The target is a putative pre-16S rRNA nuclease from Alphaproteobacteria.

Target sequence: MRQTLSPGDRVIGIDFGDRKIGLAISDGLRTVASPIETLVRGKRFADDVPRLREVFAERDVKAIVLGWPLQMDGTPGPRCQATIAFARNLRTLAGIDLPTLLWDERLTSSMVEKFLIGEMDMTRGKRRKIVDQMAAVVILQSALDAL

Starting nanobody binder, numbered sequentially along the chain: QVQLQESGGGLVQAGGSLTLSCAVSGLTFSRYIMGWFRQAPGKEREFVAAISSNGGSTYYTDSVKGRFTISRDNAKNTVFLQMNSLKPEDTAVYYCAASRITLPDMSLWDLVIDYWGQGTQVTVSS

Structure prediction before any mutation:
Amino acid sequence: MRQTLSPGDRVIGIDFGDRKIGLAISDGLRTVASPIETLVRGKRFADDVPRLREVFAERDVKAIVLGWPLQMDGTPGPRCQATIAFARNLRTLAGIDLPTLLWDERLTSSMVEKFLIGEMDMTRGKRRKIVDQMAAVVILQSALDAL
Amino acid sequence: QVQLQESGGGLVQAGGSLTLSCAVSGLTFSRYIMGWFRQAPGKEREFVAAISSNGGSTYYTDSVKGRFTISRDNAKNTVFLQMNSLKPEDTAVYYCAASRITLPDMSLWDLVIDYWGQGTQVTVSS
């Protein structure tokens, strides 16, 4: 993953869900992840293509970290199949042909939710919006920390 | 049309060596992670080795570490598997594979392979 990246190249983190796509971006040094937005998915992948292309083009993105939703026993399930299909559709249908790292997201939502409950005292609606955005950030940040 | 063409398989005595090659056409080779899988009779196809698009990182299943070396020549669109100290347990059909996707647990890498070769037989006699 890292061997094709230059100083200033950025990485997008993606939390691909049933109804929403969470997006996060690295800084140019690839040390800190921050949120971009959460897209509400259309009925078909083609509905999402224009916005996905804009997000990637606006930020000069050179690689993708994509959440890898293993089941709690560590095995891949139906969500992993959907995630692989999404990664392939980015390349084949959206023309976003970037190196992609799948990254284990099993603990991401619980970490973010525990923080929001214990430290932020947020309403349920605000917590869900922040949890969605922060899940992509946690996915990307944990991959950046491990690399 | 993408083609992955393996060569270099054959019969070799235990302790011997072979070099497998995979010639790749129809894709931008320097963008792909390349690797090798193998399938022994009656067994599932298993990960053997992989090499990053620029050759800077290599990955091996435990049973071949120290014996097998994966390499690539991006100018020739070719990936290689040098197999030393061969054992009868290495007998299998060896498949070249290509992907734009990687993950930390390479035992699951078969799930994300975009292109497979046709395979080449390696037989190690005792």

All structures and binding effects described here are computed, not measured.

Is R100->E positive, negative or null for affinity? The binder's R100, in CDR3, forms a salt bridge with target D97, hydrogen-bonds to the backbones of D97 and T100, and packs against R91 and D97 through P99.

Negative, by prediction, so the starting design remains the parent. Glutamate loses those contacts and puts a negative charge beside target D97, probably turning attraction into repulsion.

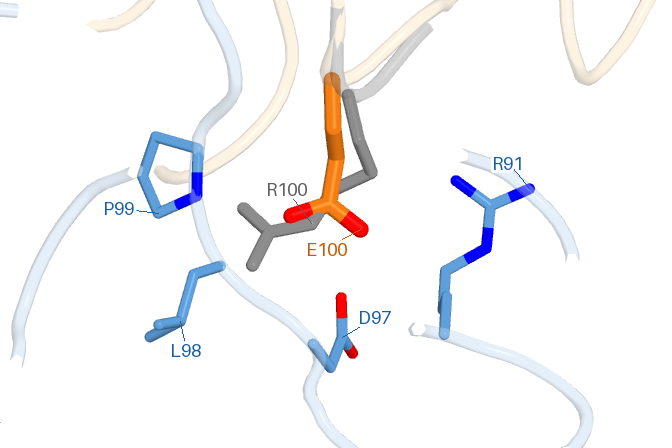
R100->E near target R91, D97, L98 and P99, with the old side chain gray, the new one orange and target residues blue. The close-ups each come from a single predicted structure, whose polar contacts are dashed; the discussion ignores those that don't recur across predictions.

Do N54->S, L103->I and L108->H together favour or disfavour binding? The binder's N54, in CDR2, hydrogen-bonds to the backbone of target Q3. In CDR3, L103 packs against target W68 and L102, while L108 grazes W68 and L70.

They favour predicted binding, and this mutant becomes the parent. S54 only brushes Q3, I103 keeps both hydrophobic partners, and H108 settles against target P76. Histidine's flat ring may suit the proline surface, but no substitution can be credited individually.

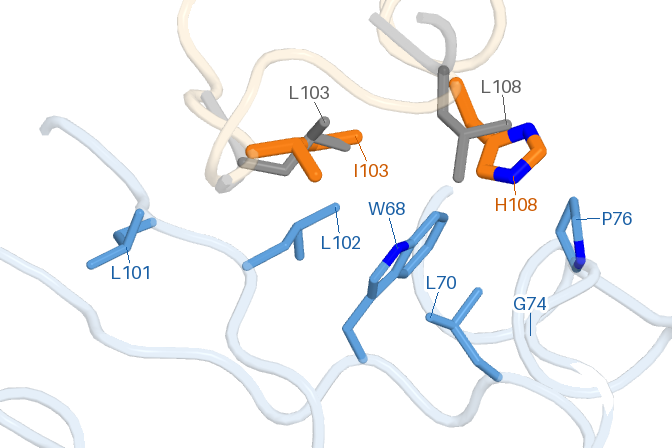
L103->I and L108->H near target W68, L70, P76 and L102.

Would H108->R, replacing the binder's ring against target P76, strengthen its grip?

No, the modelled grip weakens, and the parent stays. Arginine finds no steady partner. A compact ring probably fits here better than a long, flexible, charged chain.

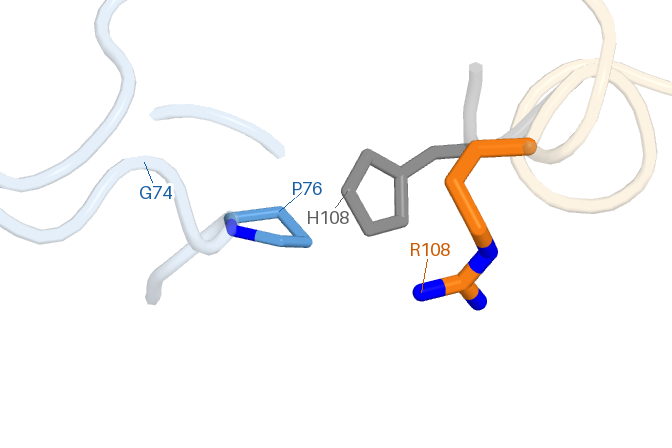
H108->R beside target G74 and P76.

How do R31->N, S54->W and P104->Y alter recognition of the target? The binder's R31, in CDR1, forms a salt bridge with target D97, S54 brushes Q3, and P104 in CDR3 rests on target L101 and W103.

Predicted recognition is essentially unchanged, so the parent is kept. N31 loses the salt bridge, but W54 packs on target T4. Y104 lies against target W103 and D104, hydrogen-bonding to D104 and the L102 backbone. Gains and losses may cancel.

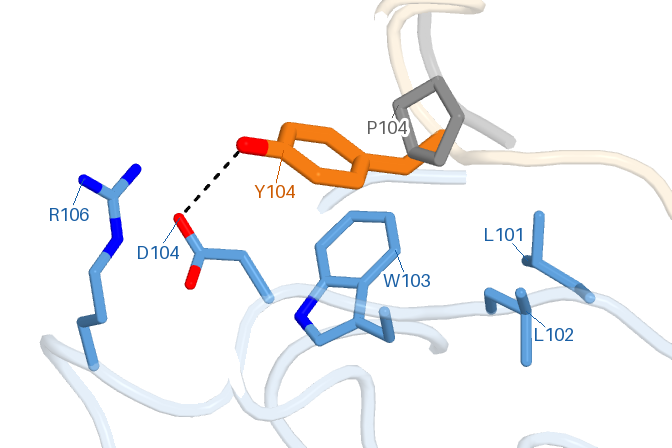
P104->Y near target L101, L102, W103 and D104.

Do R31->L, T102->V and I113->V raise, lower or preserve binding? The binder's R31 pairs with target D97. In CDR3, T102 makes backbone hydrogen bonds with target T100 and L102 and packs on L101, while I113's backbone bonds to target R88.

They lower computed binding sharply and are dropped. Both valines keep the old contacts, but L31 has no steady partner, and binder R100 slips off target L98 and P99. The previous mutant lost the same salt bridge and packing without an overall penalty, so these losses may be only part of the explanation.

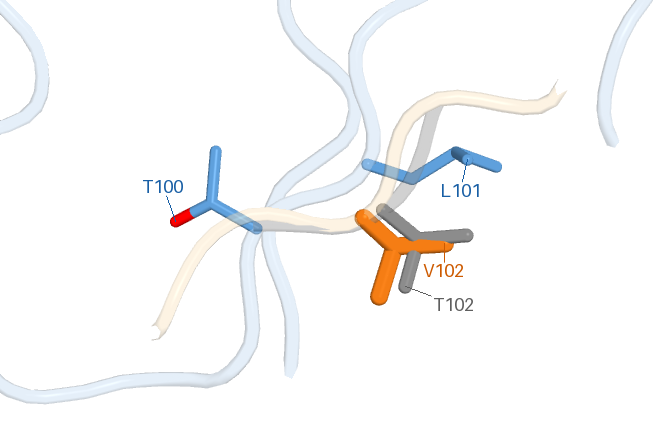
T102->V beside target T100 and L101.

Should I prioritize a binder with R31->I, S53->T and R100->P? Its two arginines form salt bridges with target D97, R100 also packs on the surrounding residues, and S53 in CDR2 skims target Q3.

No, predicted binding falls steeply, and the parent stands. I31 packs against D97, and T53 skims target T4. P100 retains only the R91 packing and the backbone bond with target T100. Removing both positive partners of D97 is a plausible cause.

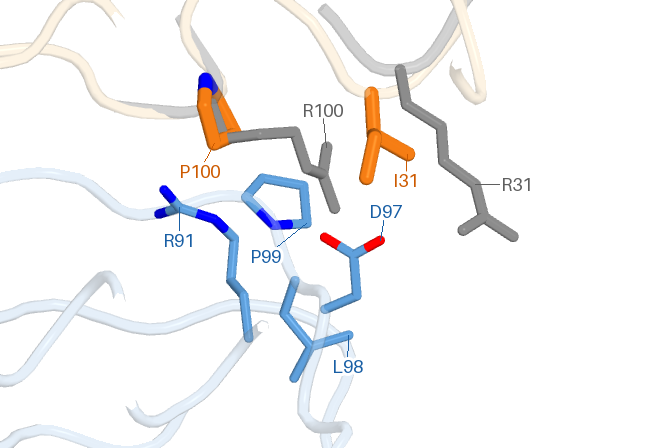
R100->P and R31->I near target R91, D97, L98 and P99.

Are R31->W, R100->K and I101->L positive, negative or null for affinity? The binder's arginines both engage target D97, while I101 in CDR3 packs on target T100 and L102.

Strongly negative, the predictions say, so none is kept. W31 rests on target P99, and L101 adds a contact with A87. K100 preserves a D97 salt bridge and L98 packing but loses arginine's other contacts. Charge alone may be insufficient here, although the accompanying substitutions cloud that inference.

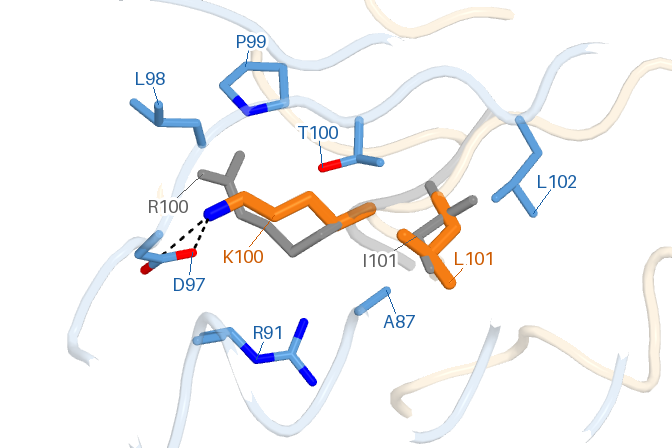
R100->K and I101->L near target A87, D97, L98, T100 and L102.

Does D105->N favour or disfavour binding? This CDR3 aspartate of the binder has no steady target contact.

It does neither in the model, and the parent keeps D105. Asparagine also finds no partner, suggesting that this charge matters little to the interface.

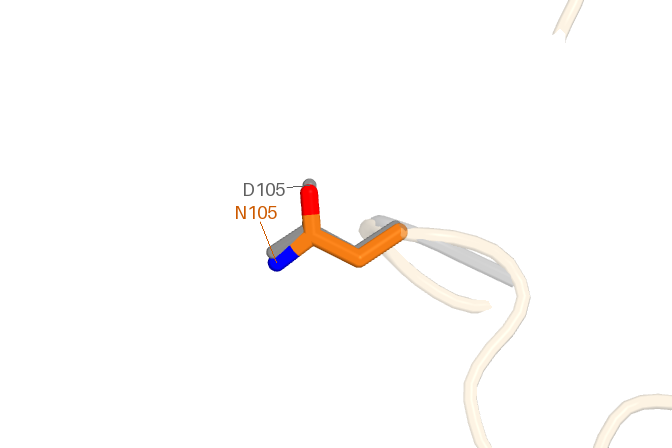
D105->N, with no target residue close enough to draw.

Would I33->E strengthen the grip? The binder's I33 sits in CDR1, without lasting contact with the target.

No, predicted binding stays roughly where it was, and I33 remains. Glutamate makes no steady contact either. Elsewhere, binder H108 gains a hydrogen bond to the backbone of target G74, while R100 loses some packing and its backbone bond with target T100. These shifts may offset each other.

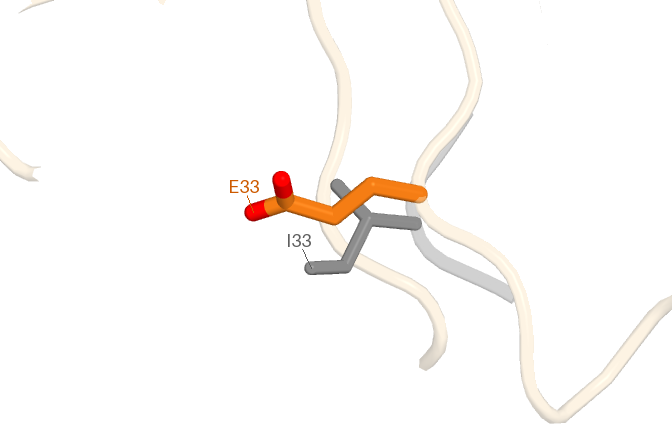
I33->E, with no target residue within drawing range.

How do S30->T, G56->E and L111->E alter recognition? The binder's S30 in CDR1 and G56 in CDR2 have no steady partners, while L111 in CDR3 packs against target P76.

Modelled recognition worsens greatly, and the mutant is set aside. T30 stays unengaged, and E56 gains a salt bridge with target R2. E111 merely grazes target W68, P76, Q81, I84 and R88. Placing a charge against this partly hydrophobic patch may cost more than the new bridge returns.

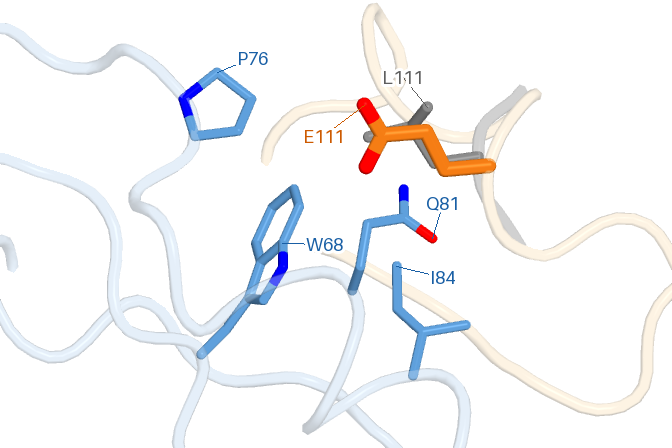
L111->E near target W68, P76, Q81 and I84.

Does M106->Y raise, lower or preserve binding? The binder's M106 lies in CDR3 and makes no lasting target contact.

It raises predicted binding, giving a new parent. Tyrosine has no steady target partner either, so contacts do not explain the gain. It might help support the loop's shape.

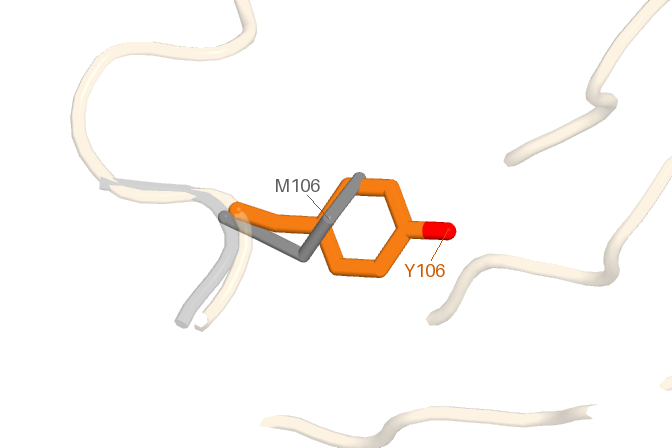
M106->Y, with no target residue near enough to show.

Should I prioritize I113->V alone? The binder's I113 holds target R88 through its backbone.

There is no particular reason to, as computed binding is about the same, and I113 stays. Valine keeps the hydrogen bond, which does not involve the side chain. This suggests that the earlier loss with R31->L, T102->V and I113->V owed more to the first two, though the parent then differed.

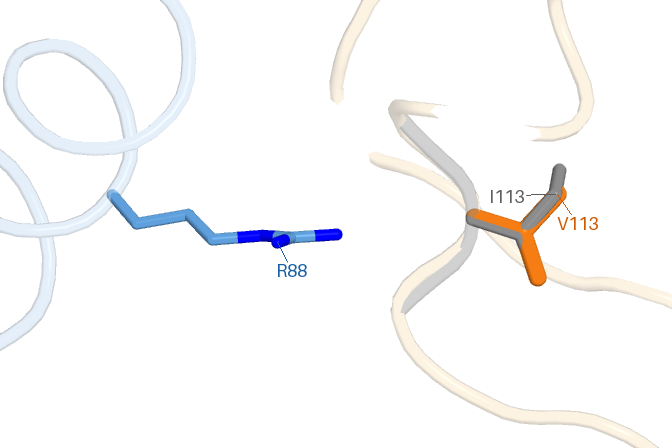
I113->V beside target R88.

Is I33->E positive, negative or null for affinity in the parent carrying Y106? The binder's I33 still lacks a steady target partner.

Positive, according to the prediction, and E33 is carried forward. It gains no steady contact, so the cause is unclear. The same substitution was neutral alongside M106, suggesting that its effect depends on the rest of the binder.

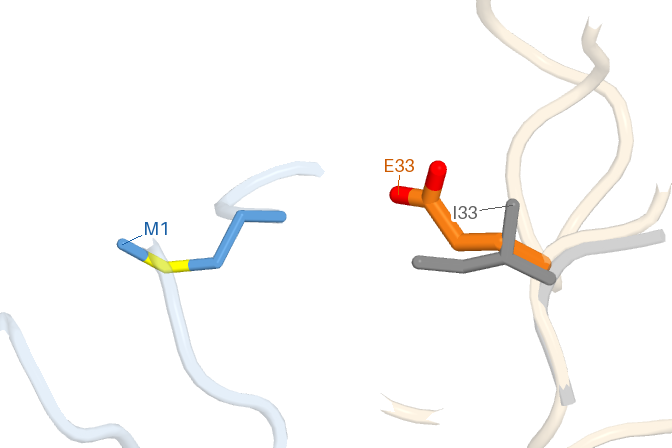
I33->E with target M1.

Do I101->T, I113->W and D114->Y favour or disfavour binding? In the binder's CDR3, I101 packs on target L102, I113's backbone bonds to R88, and D114 forms salt bridges with R88 and R91.

They strongly disfavour predicted binding, and the parent is retained. The mutant cannot be placed on the target with confidence, so its contacts are unknown. Losing the acid that pairs with two arginines could be responsible, as could tryptophan's bulk or threonine's smaller hydrophobic surface.

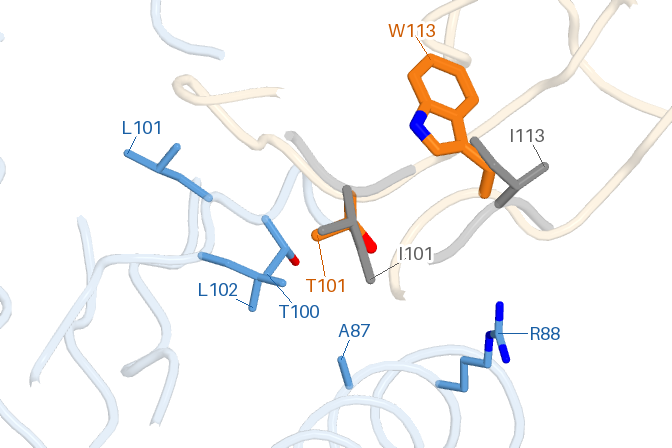
I101->T and I113->W laid onto the parent's pose, near target A87, R88, T100, L101 and L102.

Would E33->L, S52->G and L111->S strengthen the grip? The binder's E33 has no steady partner, S52 in CDR2 brushes target Q3, and L111 packs against P76.

No, the predicted grip is much weaker, and the parent stays. L33 and G52 make no steady contact, S111 only skims target W68 and I84, and binder H108 loses the bond to target G74 that it has in this parent. Both mutants with a polar residue at 111 fare badly, hinting at a need for hydrophobic packing, though neither isolates it.

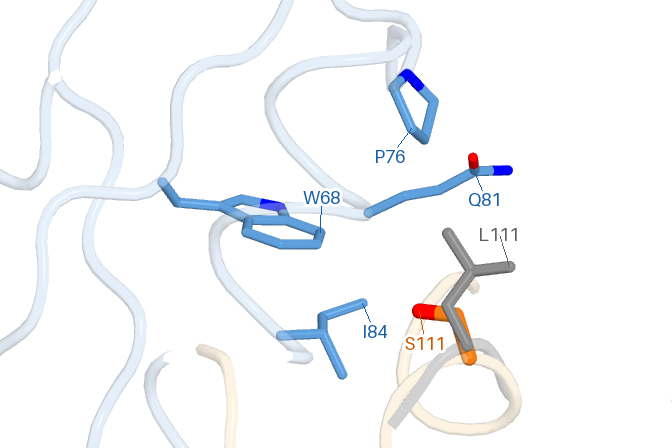
L111->S near target W68, P76, Q81 and I84.

The best design overall carries I33->E, N54->S, L103->I, M106->Y and L108->H. It is predicted to bind far better than the start, with a confidently modelled interface.

Final sequence: QVQLQESGGGLVQAGGSLTLSCAVSGLTFSRYEMGWFRQAPGKEREFVAAISSSGGSTYYTDSVKGRFTISRDNAKNTVFLQMNSLKPEDTAVYYCAASRITIPDYSHWDLVIDYWGQGTQVTVSS

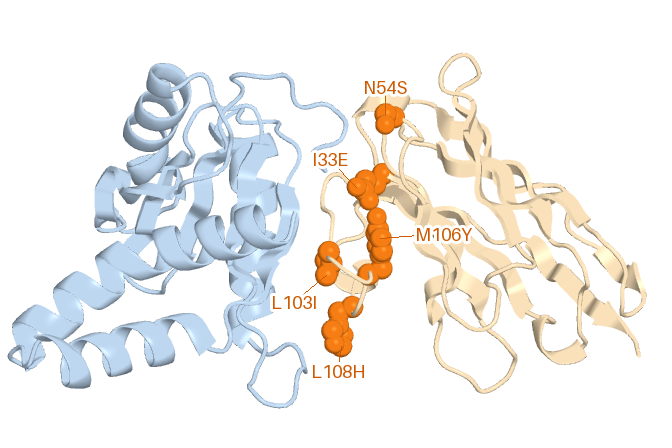
The final complex, with the target pale blue, the binder pale orange and side chains that differ from the start as orange spheres.

What does this target want from a binder?

The predictions favour an interface carried mainly by CDR3, with complementary charges at either end. Binder R100, joined by R31 from CDR1, meets target D97, while binder D114 meets target R88 and R91. Between them, the backbone of binder T102 pairs with the target strand at T100 and L102, and that of I113 bonds to R88, with valine serving equally well.

Nonpolar side chains supply the packing: binder I101, I103 and P104 cover target W68 and L101 through W103, L111 meets P76, and V112 meets I84. Histidine suits binder position 108, against target P76 and the G74 backbone. Y106 and, in its presence, E33 are favoured without steady target contacts.

The clearest things to avoid in the binder are glutamate at 100 and arginine at 108. Combined substitutions also argue, less directly, against stripping D97 of both arginines, making 111 polar or giving up D114.